Mutational analysis of a minibinder against RimI

The target was the ribosomal-protein-alanine N-acetyltransferase RimI from Hyphomicrobium sp. The site spanned strands bearing both hydrophobic and acidic side chains, together with neighbouring helices and loops rich in aromatic residues.

Target sequence: MRGQTIARFVPCNATAADTAAIAGLHAQFFSPPWDEAAVADVLRHPGSVALVVRAPDSARLLGYILGRVVSDEAEILSLGIAEEARRLGHASGLVARLGEGAHAMGAARLYLEVAAGNGPAIALYQRLAFKRLGVRRGYYRHPGRMAEDALLFGRDLVSIAGVD

Starting sequence of the 91-residue binder: MSAIERLIDLLAENARETVENDVFTPERMEELREEAREAVRRGASRRVLENLLFLMRRYSRVPPSEDLPGYGLVRVTPEGEIIFYPRNPLN

Predicted complex (target, then binder):
Amino acid sequence: MRGQTIARFVPCNATAADTAAIAGLHAQFFSPPWDEAAVADVLRHPGSVALVVRAPDSARLLGYILGRVVSDEAEILSLGIAEEARRLGHASGLVARLGEGAHAMGAARLYLEVAAGNGPAIALYQRLAFKRLGVRRGYYRHPGRMAEDALLFGRDLVSIAGVD
Amino acid sequence: MSAIERLIDLLAENARETVENDVFTPERMEELREEAREAVRRGASRRVLENLLFLMRRYSRVPPSEDLPGYGLVRVTPEGEIIFYPRNPLN
């Protein structure tokens, strides 16, 4: 099929200038959202590893990932992809780059938590070699529905770097 | 007992089940609890306390409640207050 373009752009480091745009995307996907002050605090943390993907023609934020390294452990704190940019490999690219950055900062393992009902996200993380490690039962409360578990996933970062 | 000390004890007393988590050990959680309580006793910086709580949270299964809503991050303000940032399921 001619005419289809793979529009996966290269992630780059997030800066303080991205704070408002990240908070804006966060608010589209999460309730309650982190406000700009919370995002700024995350970006300022000494263990911060954070990346964005921007459209080249407008610099519009297409996606972000926020992570934190403490000791030899890292965690993905938030990951969001703009609806028009989904299913183009941006999430995989952001996670891979965050893993490289976290490993360079001394992390040996990378963790995340995801809602048990988020099948697409779970499938993505399993393809990226994350394994289920635990559960927070009833973590998410939904009116008129049973509470939803949060699943803990983790992976080894040493194999991501391909360096010994 | 301070709010930070209560949170430290709450996290340690609710260690995650190990059946699906080969990284978790009760010894690791107890080491973190002792380190966190010692950090409080010596007046360690807010950053040190935040980092210890960040690590302890991963090994704890504390459920949300009216007194401790679901959270992803804990911040300690310059005034010593605890601010909880909500846990977001990843997109």
């Amino acid at each position: 099929m001619r005419g289809q373009t793979i529009a996966r752009f290269v992630p780059c480091n997030a800066t303080a200038a991205d704070t408002a745009a990240i908070a804006g995307l966060h608010a589209q996907f999460f309730s309650p959202p982190w406000d700009e002050a919370a995002v700024a605090d995350v970006l300022r943390h000494p263990g911060s590893v954070a990346l964005v993907v921007r459209a080249p023609d407008s610099a519009r934020l297409l996606g972000y990932i926020l992570g934190r390294v403490v000791s030899d452990e890292a965690e993905i704190l938030s990951l969001g992809i703009a609806e028009e940019a989904r299913r183009l490999g941006h999430a995989s690219g952001l996670v891979a780059r965050l893993g490289e950055g976290a490993h360079a900062m001394g992390a040996a393992r990378l963790y995340l938590e995801v809602a048990a009902g988020n099948g697409p996200a779970i499938a993505l993380y399993q393809r990226l070699a994350f394994k289920r490690l635990g559960v927070r039962r009833g973590y998410y409360r939904h009116p008129g529905r049973m509470a939803e578990d949060a699943l803990l996933f983790g992976r080894d970062l040493v194999s991501i770097a391909g360096v010994d | 007992m301070s709010a930070i000390e209560r949170l430290i004890d709450l996290l340690a007393e609710n260690a995650r089940e190990t059946v699906e988590n080969d990284v978790f050990t009760p010894e690791r959680m107890e080491e973190l609890r002792e380190e966190a309580r010692e950090a409080v006793r010596r007046g360690a910086s807010r950053r040190v306390l935040e980092n210890l709580l960040f690590l302890m949270r991963r090994y704890s299964r504390v459920p949300p409640s009216e007194d401790l809503p679901g959270y992803g991050l804990v911040r300690v303000t310059p005034e010593g207050e605890i601010i909880f940032y909500p846990r977001n399921p990843l997109n």

All structures and mutational effects were computed rather than measured. Each mutant was made from, and compared with, the current lead, initially the starting design.

1. Introduced into the current lead, L73->Q was predicted to impair binding. Leucine, on the binder's first strand, had rested against target W34 and L77, whereas glutamine lay against target R68. A polar amide probably suited that hydrophobic patch less well.

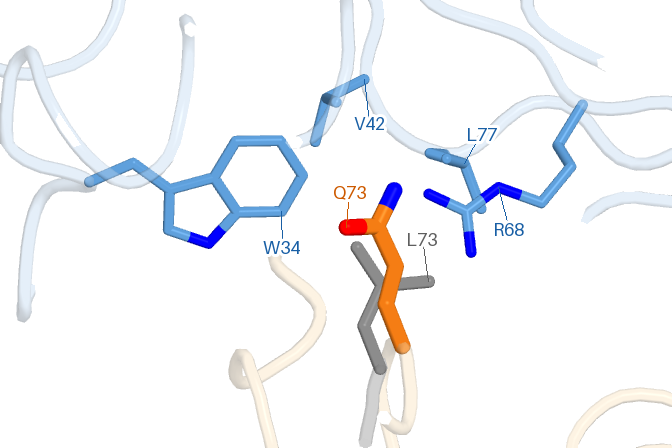
L73->Q, with the old side chain in gray, the new one in orange, and target W34, V42, R68 and L77 in blue. In every panel, a dashed line is a polar contact in that particular model; a bond that most other predictions lack is treated as absent in the text.

2. The F54->S mutant was judged highly detrimental to predicted binding. From the binder's third helix, phenylalanine had covered target R68, V70, E75 and L77. With serine the binder could not be placed reliably, perhaps because so small a side chain left this strand surface uncovered.

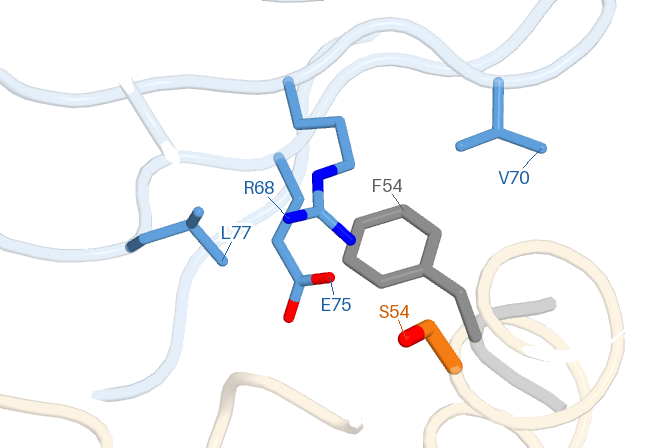
F54->S with target R68, V70, E75 and L77.

3. F54->D + S65->Q lost heavily in modelled binding. No dependable complex emerged. Aspartate would have put a short, negative side chain near target E75, while binder loop residue S65 had only grazed target R141. F54->D was thus the likelier cause, although neither mutation was tested alone.

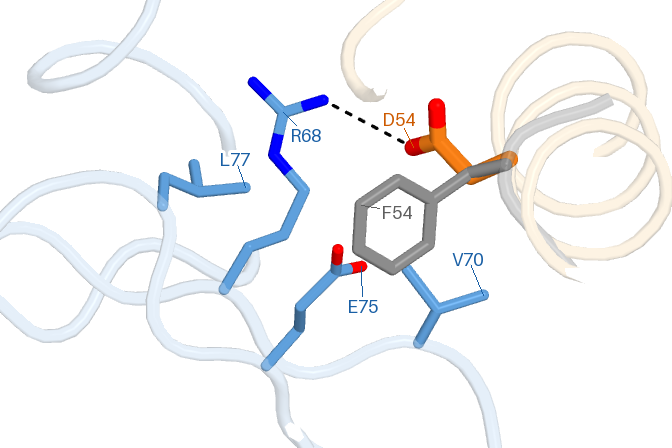
F54->D with target R68, V70, E75 and L77.

4. E20->M seemed to leave predicted affinity intact. The loop glutamate had only brushed target R132 and L133, and methionine made no lasting contact, consistent with a peripheral position. The current lead was retained.

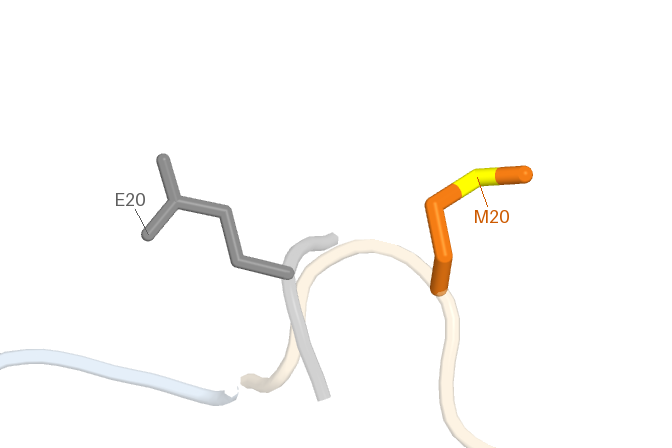
E20->M, with the old binder laid onto the new pose and no target residue near enough to draw.

5. The expected effect of R57->K was stronger binding. Arginine, on the third helix, had formed salt bridges with target E75 and E113. Lysine kept the E113 bridge and a backbone hydrogen bond to target R136, remained near that residue's positive charge, and met target Y139. Elsewhere, binder R47 gained a salt bridge with target D41 and binder E50 a hydrogen bond to target H45, while binder R16 lost its bridge to target E113. The smaller cation may have let the helix settle better. This mutant became the current lead.

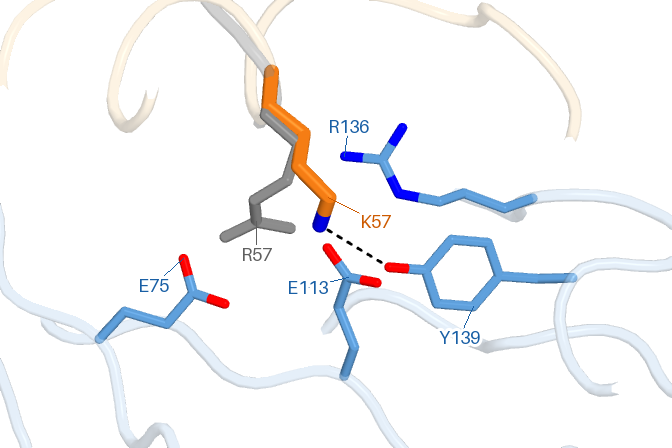
R57->K with target E75, E113, R136 and Y139.

6. Placed in the current lead, G70->S boosted computed binding. The loop glycine had scarcely reached target Y139; serine lay against it and hydrogen-bonded to its backbone, plausibly steadying the two loops. Binder N88 and L90 also gained backbone hydrogen bonds with target S31 and F29, respectively, although binder R87 and N88 lost other contacts. The mutation was carried forward.

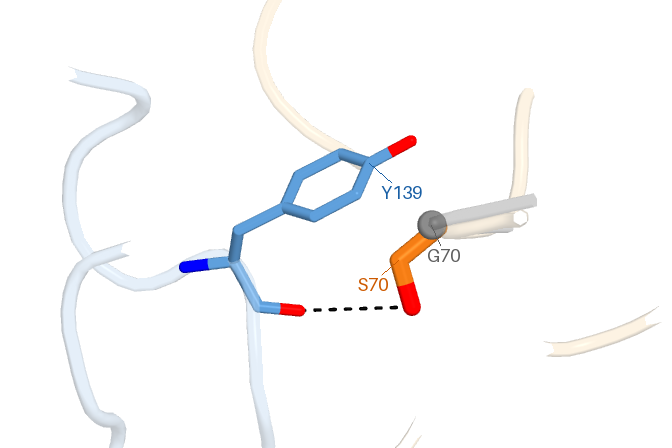
G70->S with target Y139.

7. N91->Q was neutral for predicted binding and was not kept. The terminal asparagine had no stable partner in the current lead, and glutamine only skimmed target F29, H142, R145 and E148. Its extra reach apparently added little.

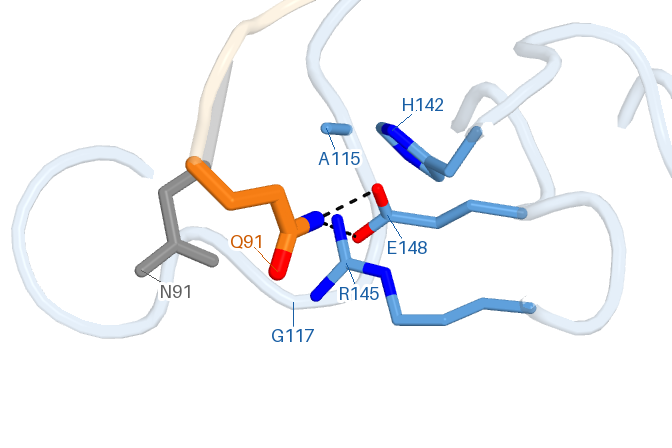
N91->Q with target A115, G117, H142, R145 and E148.

8. The computed verdict on V19->T was that it was inconsequential, and it was set aside. Neither side chain engaged the target consistently from this loop position, which probably explained why a hydroxyl could replace a methyl group.

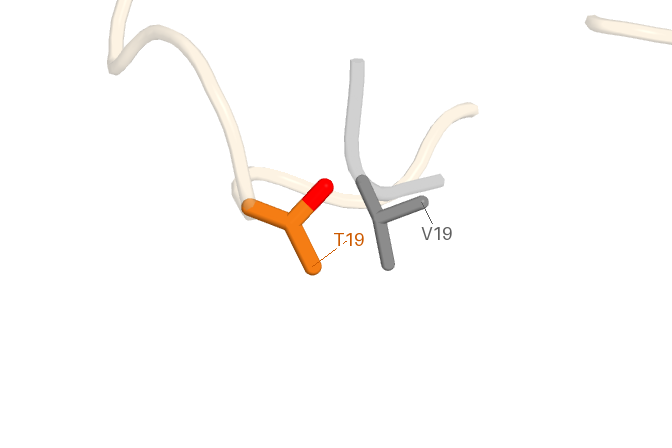
V19->T, with the old binder superposed on the new pose and no target residue within drawing range.

9. E20->D appeared to preserve modelled affinity. Glutamate had made glancing contacts around target L133 to R137, and aspartate formed a backbone-to-backbone hydrogen bond with target V135. That bond brought no evident benefit, and the current lead stood.

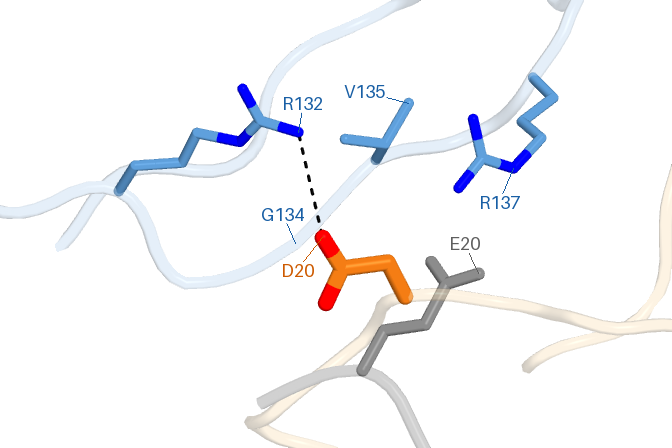
E20->D with target R132, G134, V135 and R137.

10. With F54->L, binding was expected to be neither stronger nor weaker. Leucine kept the ring's contacts with target R68 and L77 but not those with V70 and E75. An aliphatic side chain therefore seemed sufficient, though phenylalanine was retained.

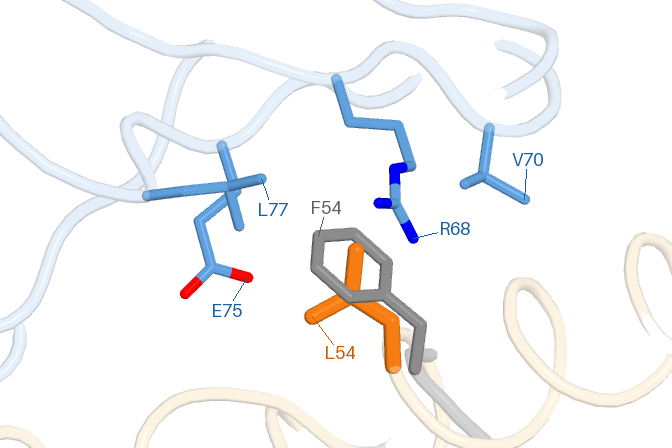
F54->L with target R68, V70, E75 and L77.

11. Swapped into the current lead, N51->V severely impaired predicted binding. Both side chains met target V70 from the third helix, but binder R47 lost its contacts with target D41 and H45. Valine, being branched near the backbone and unable to form side-chain hydrogen bonds, may have unsettled this part of the helix. The contacts did not fully explain the size of the loss.

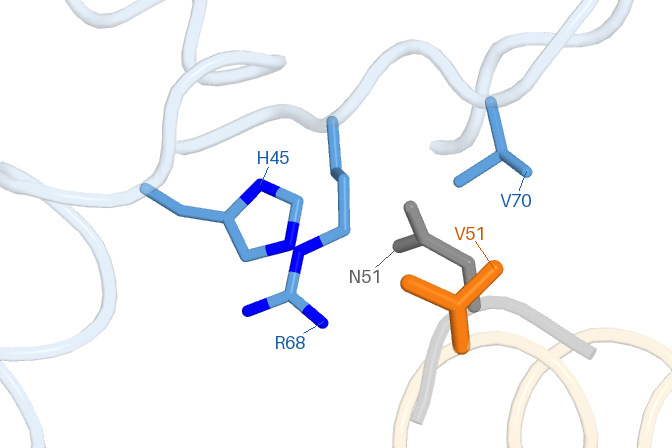
N51->V with target H45, R68 and V70.

12. The N21->V + F54->D mutant was strongly detrimental in the prediction. Binder loop residue N21 had leaned on target L133, and binder F54 on the patch around target L77, but the mutant's placement was too uncertain to assign contacts. Both double mutants containing F54->D fared badly, implicating the aspartate without isolating it.

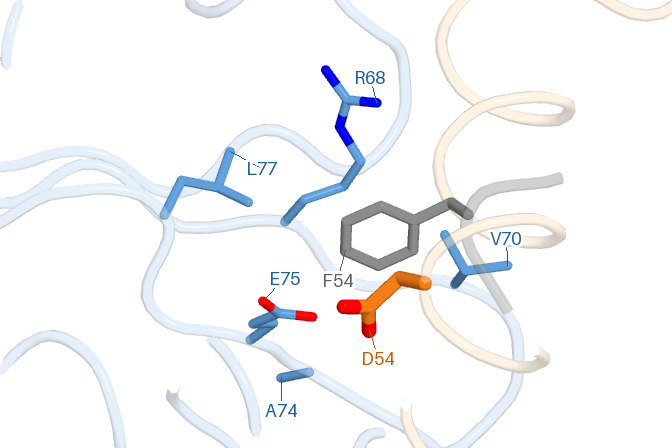
F54->D, with the mutant laid onto the earlier design's pose, beside target R68, V70, A74, E75 and L77.

13. K57->A was a major setback for computed binding. Alanine kept the backbone hydrogen bond to target R136 but lost the salt bridge to target E113. Along the same helix, binder R47 and E50 lost their bonds to target D41 and H45. A long, positive side chain appeared important here.

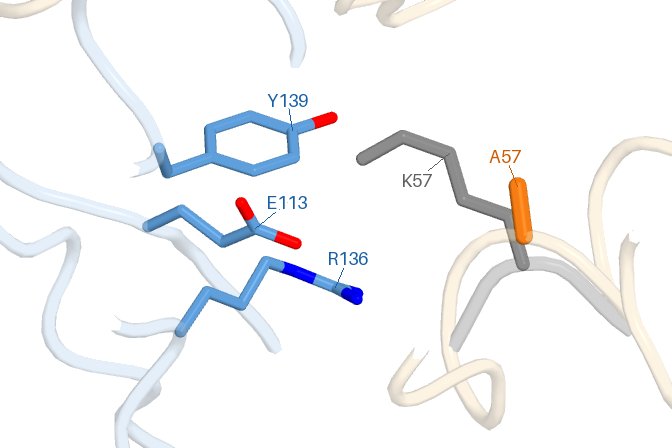
K57->A with target E113, R136 and Y139.

14. F54->R seemed to leave predicted affinity unchanged and was not adopted. Arginine gave up contact with target R68 and V70, but still lay against target L77 and formed a salt bridge with target E75. That pairing may have offset the lost packing and the loss of binder K57's bridge to target E113.

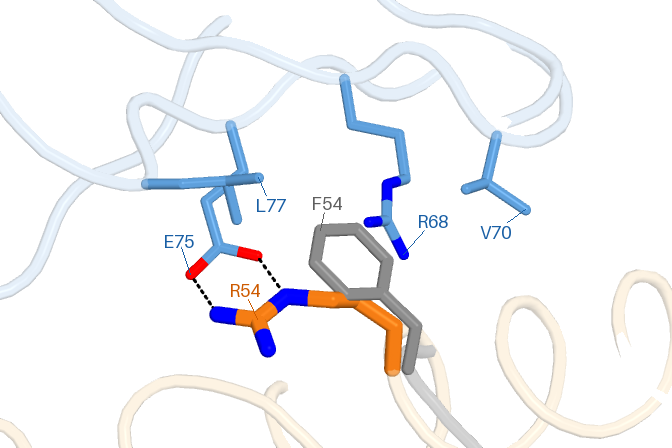
F54->R with target R68, V70, E75 and L77.

15. The predicted effect of L55->A was weaker binding. From the third helix, leucine had pressed against target V70 and E73, whereas alanine hardly reached V70. Shortening the side chain probably removed useful packing.

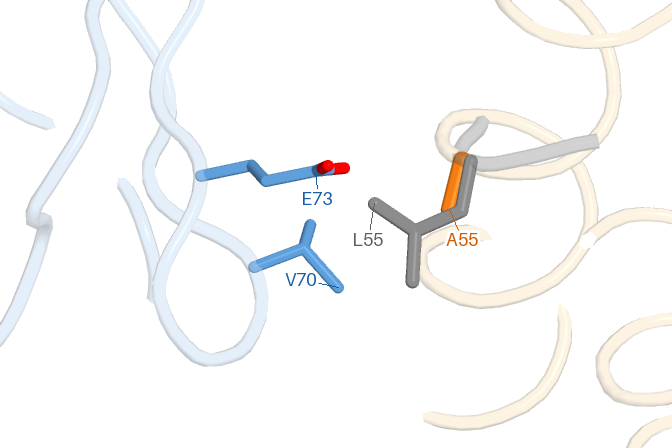
L55->A with target V70 and E73.

16. Substituted into the current lead, N51->D did not appreciably alter modelled binding and was not kept. Aspartate stayed against target V70 and added a hydrogen bond to target H45, while binder R47 and E50 lost their bonds to target D41 and H45. Set beside N51->V, this suggested that the position preferred a small polar side chain.

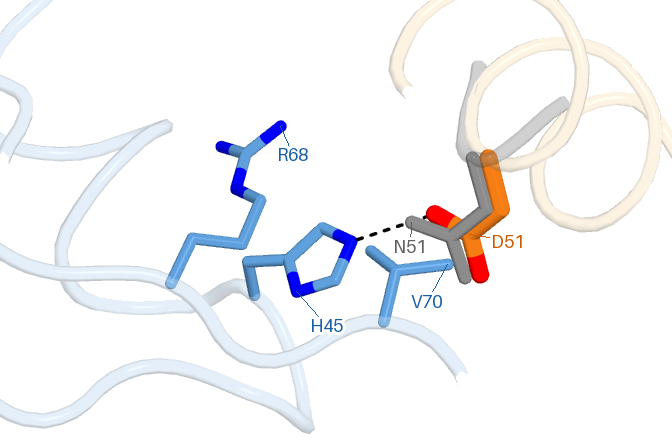
N51->D with target H45, R68 and V70.

17. The R47->Q + Y85->M mutant was judged beneficial for predicted binding. On the third helix, glutamine kept contact with target P46, gave up contact with target H45 and the salt bridge to D41, and removed a positive charge near target R44. On the second strand, methionine met target W34 and A38, as tyrosine had. Binder N51 and R16 gained hydrogen bonds to target H45 and the V135 backbone, respectively. Relief of repulsion may have helped, but neither mutation could be credited alone. Both were carried forward.

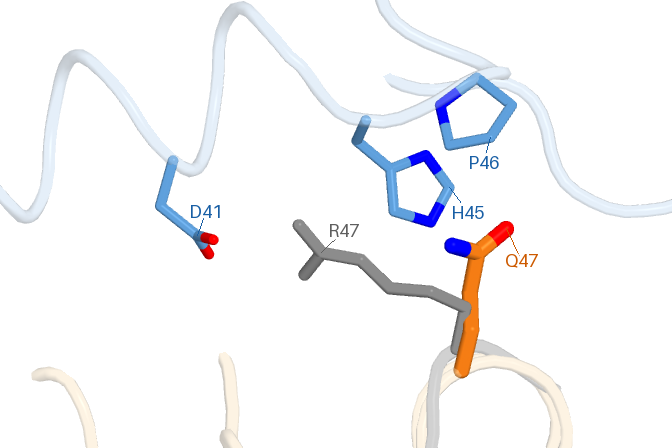
R47->Q with target D41, H45 and P46.

18. F24->I appeared to diminish computed affinity and was rejected. The loop phenylalanine had lain across target Y111, L133 and L152, whereas isoleucine held no persistent contact. The shorter, branched side chain presumably could not reach this hydrophobic patch.

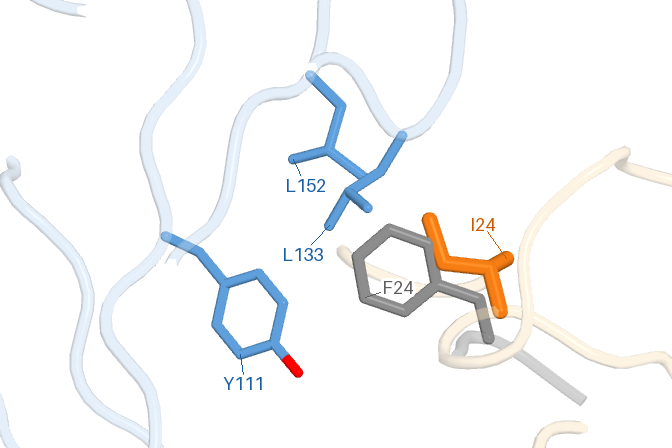
F24->I with target Y111, L133 and L152.

The best design overall was mutant 17, which carried R47->Q + R57->K + G70->S + Y85->M. It was predicted to bind far better than the starting design, with a confidently modelled interface.

Final sequence: MSAIERLIDLLAENARETVENDVFTPERMEELREEAREAVRRGASRQVLENLLFLMKRYSRVPPSEDLPSYGLVRVTPEGEIIFMPRNPLN

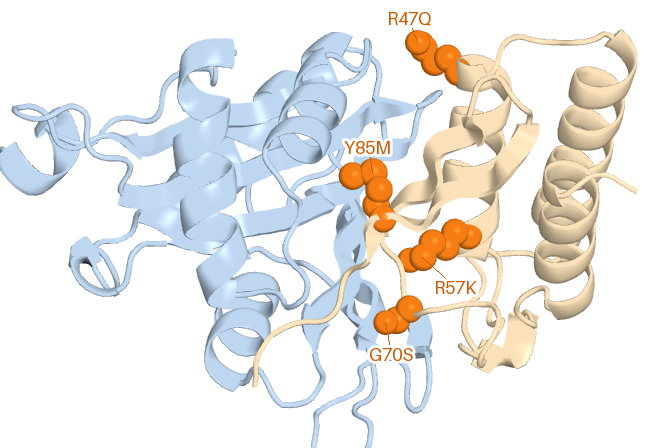
The final complex, with the target in pale blue, the binder in pale orange, and side chains differing from the start as orange spheres.

The predictions favored an interface built on the binder's third helix. Position 54 needed a side chain large enough to reach target L77, with phenylalanine, leucine and arginine performing alike. Lysine was preferred at 57, near target E113; leucine at 55, against target V70 and E73; and asparagine or aspartate at 51, near target H45. Around this helix, the predictions favored binder L73 against target W34 and L77, binder F24 across target Y111, L133 and L152, binder S70 beside target Y139, and binder Q47 and M85 as a pair. The mutations tried at binder positions 19, 20 and 91 made little difference. Choices to avoid in the binder were serine and probably aspartate at 54, alanine at 55 or 57, valine at 51, glutamine at 73 and isoleucine at 24.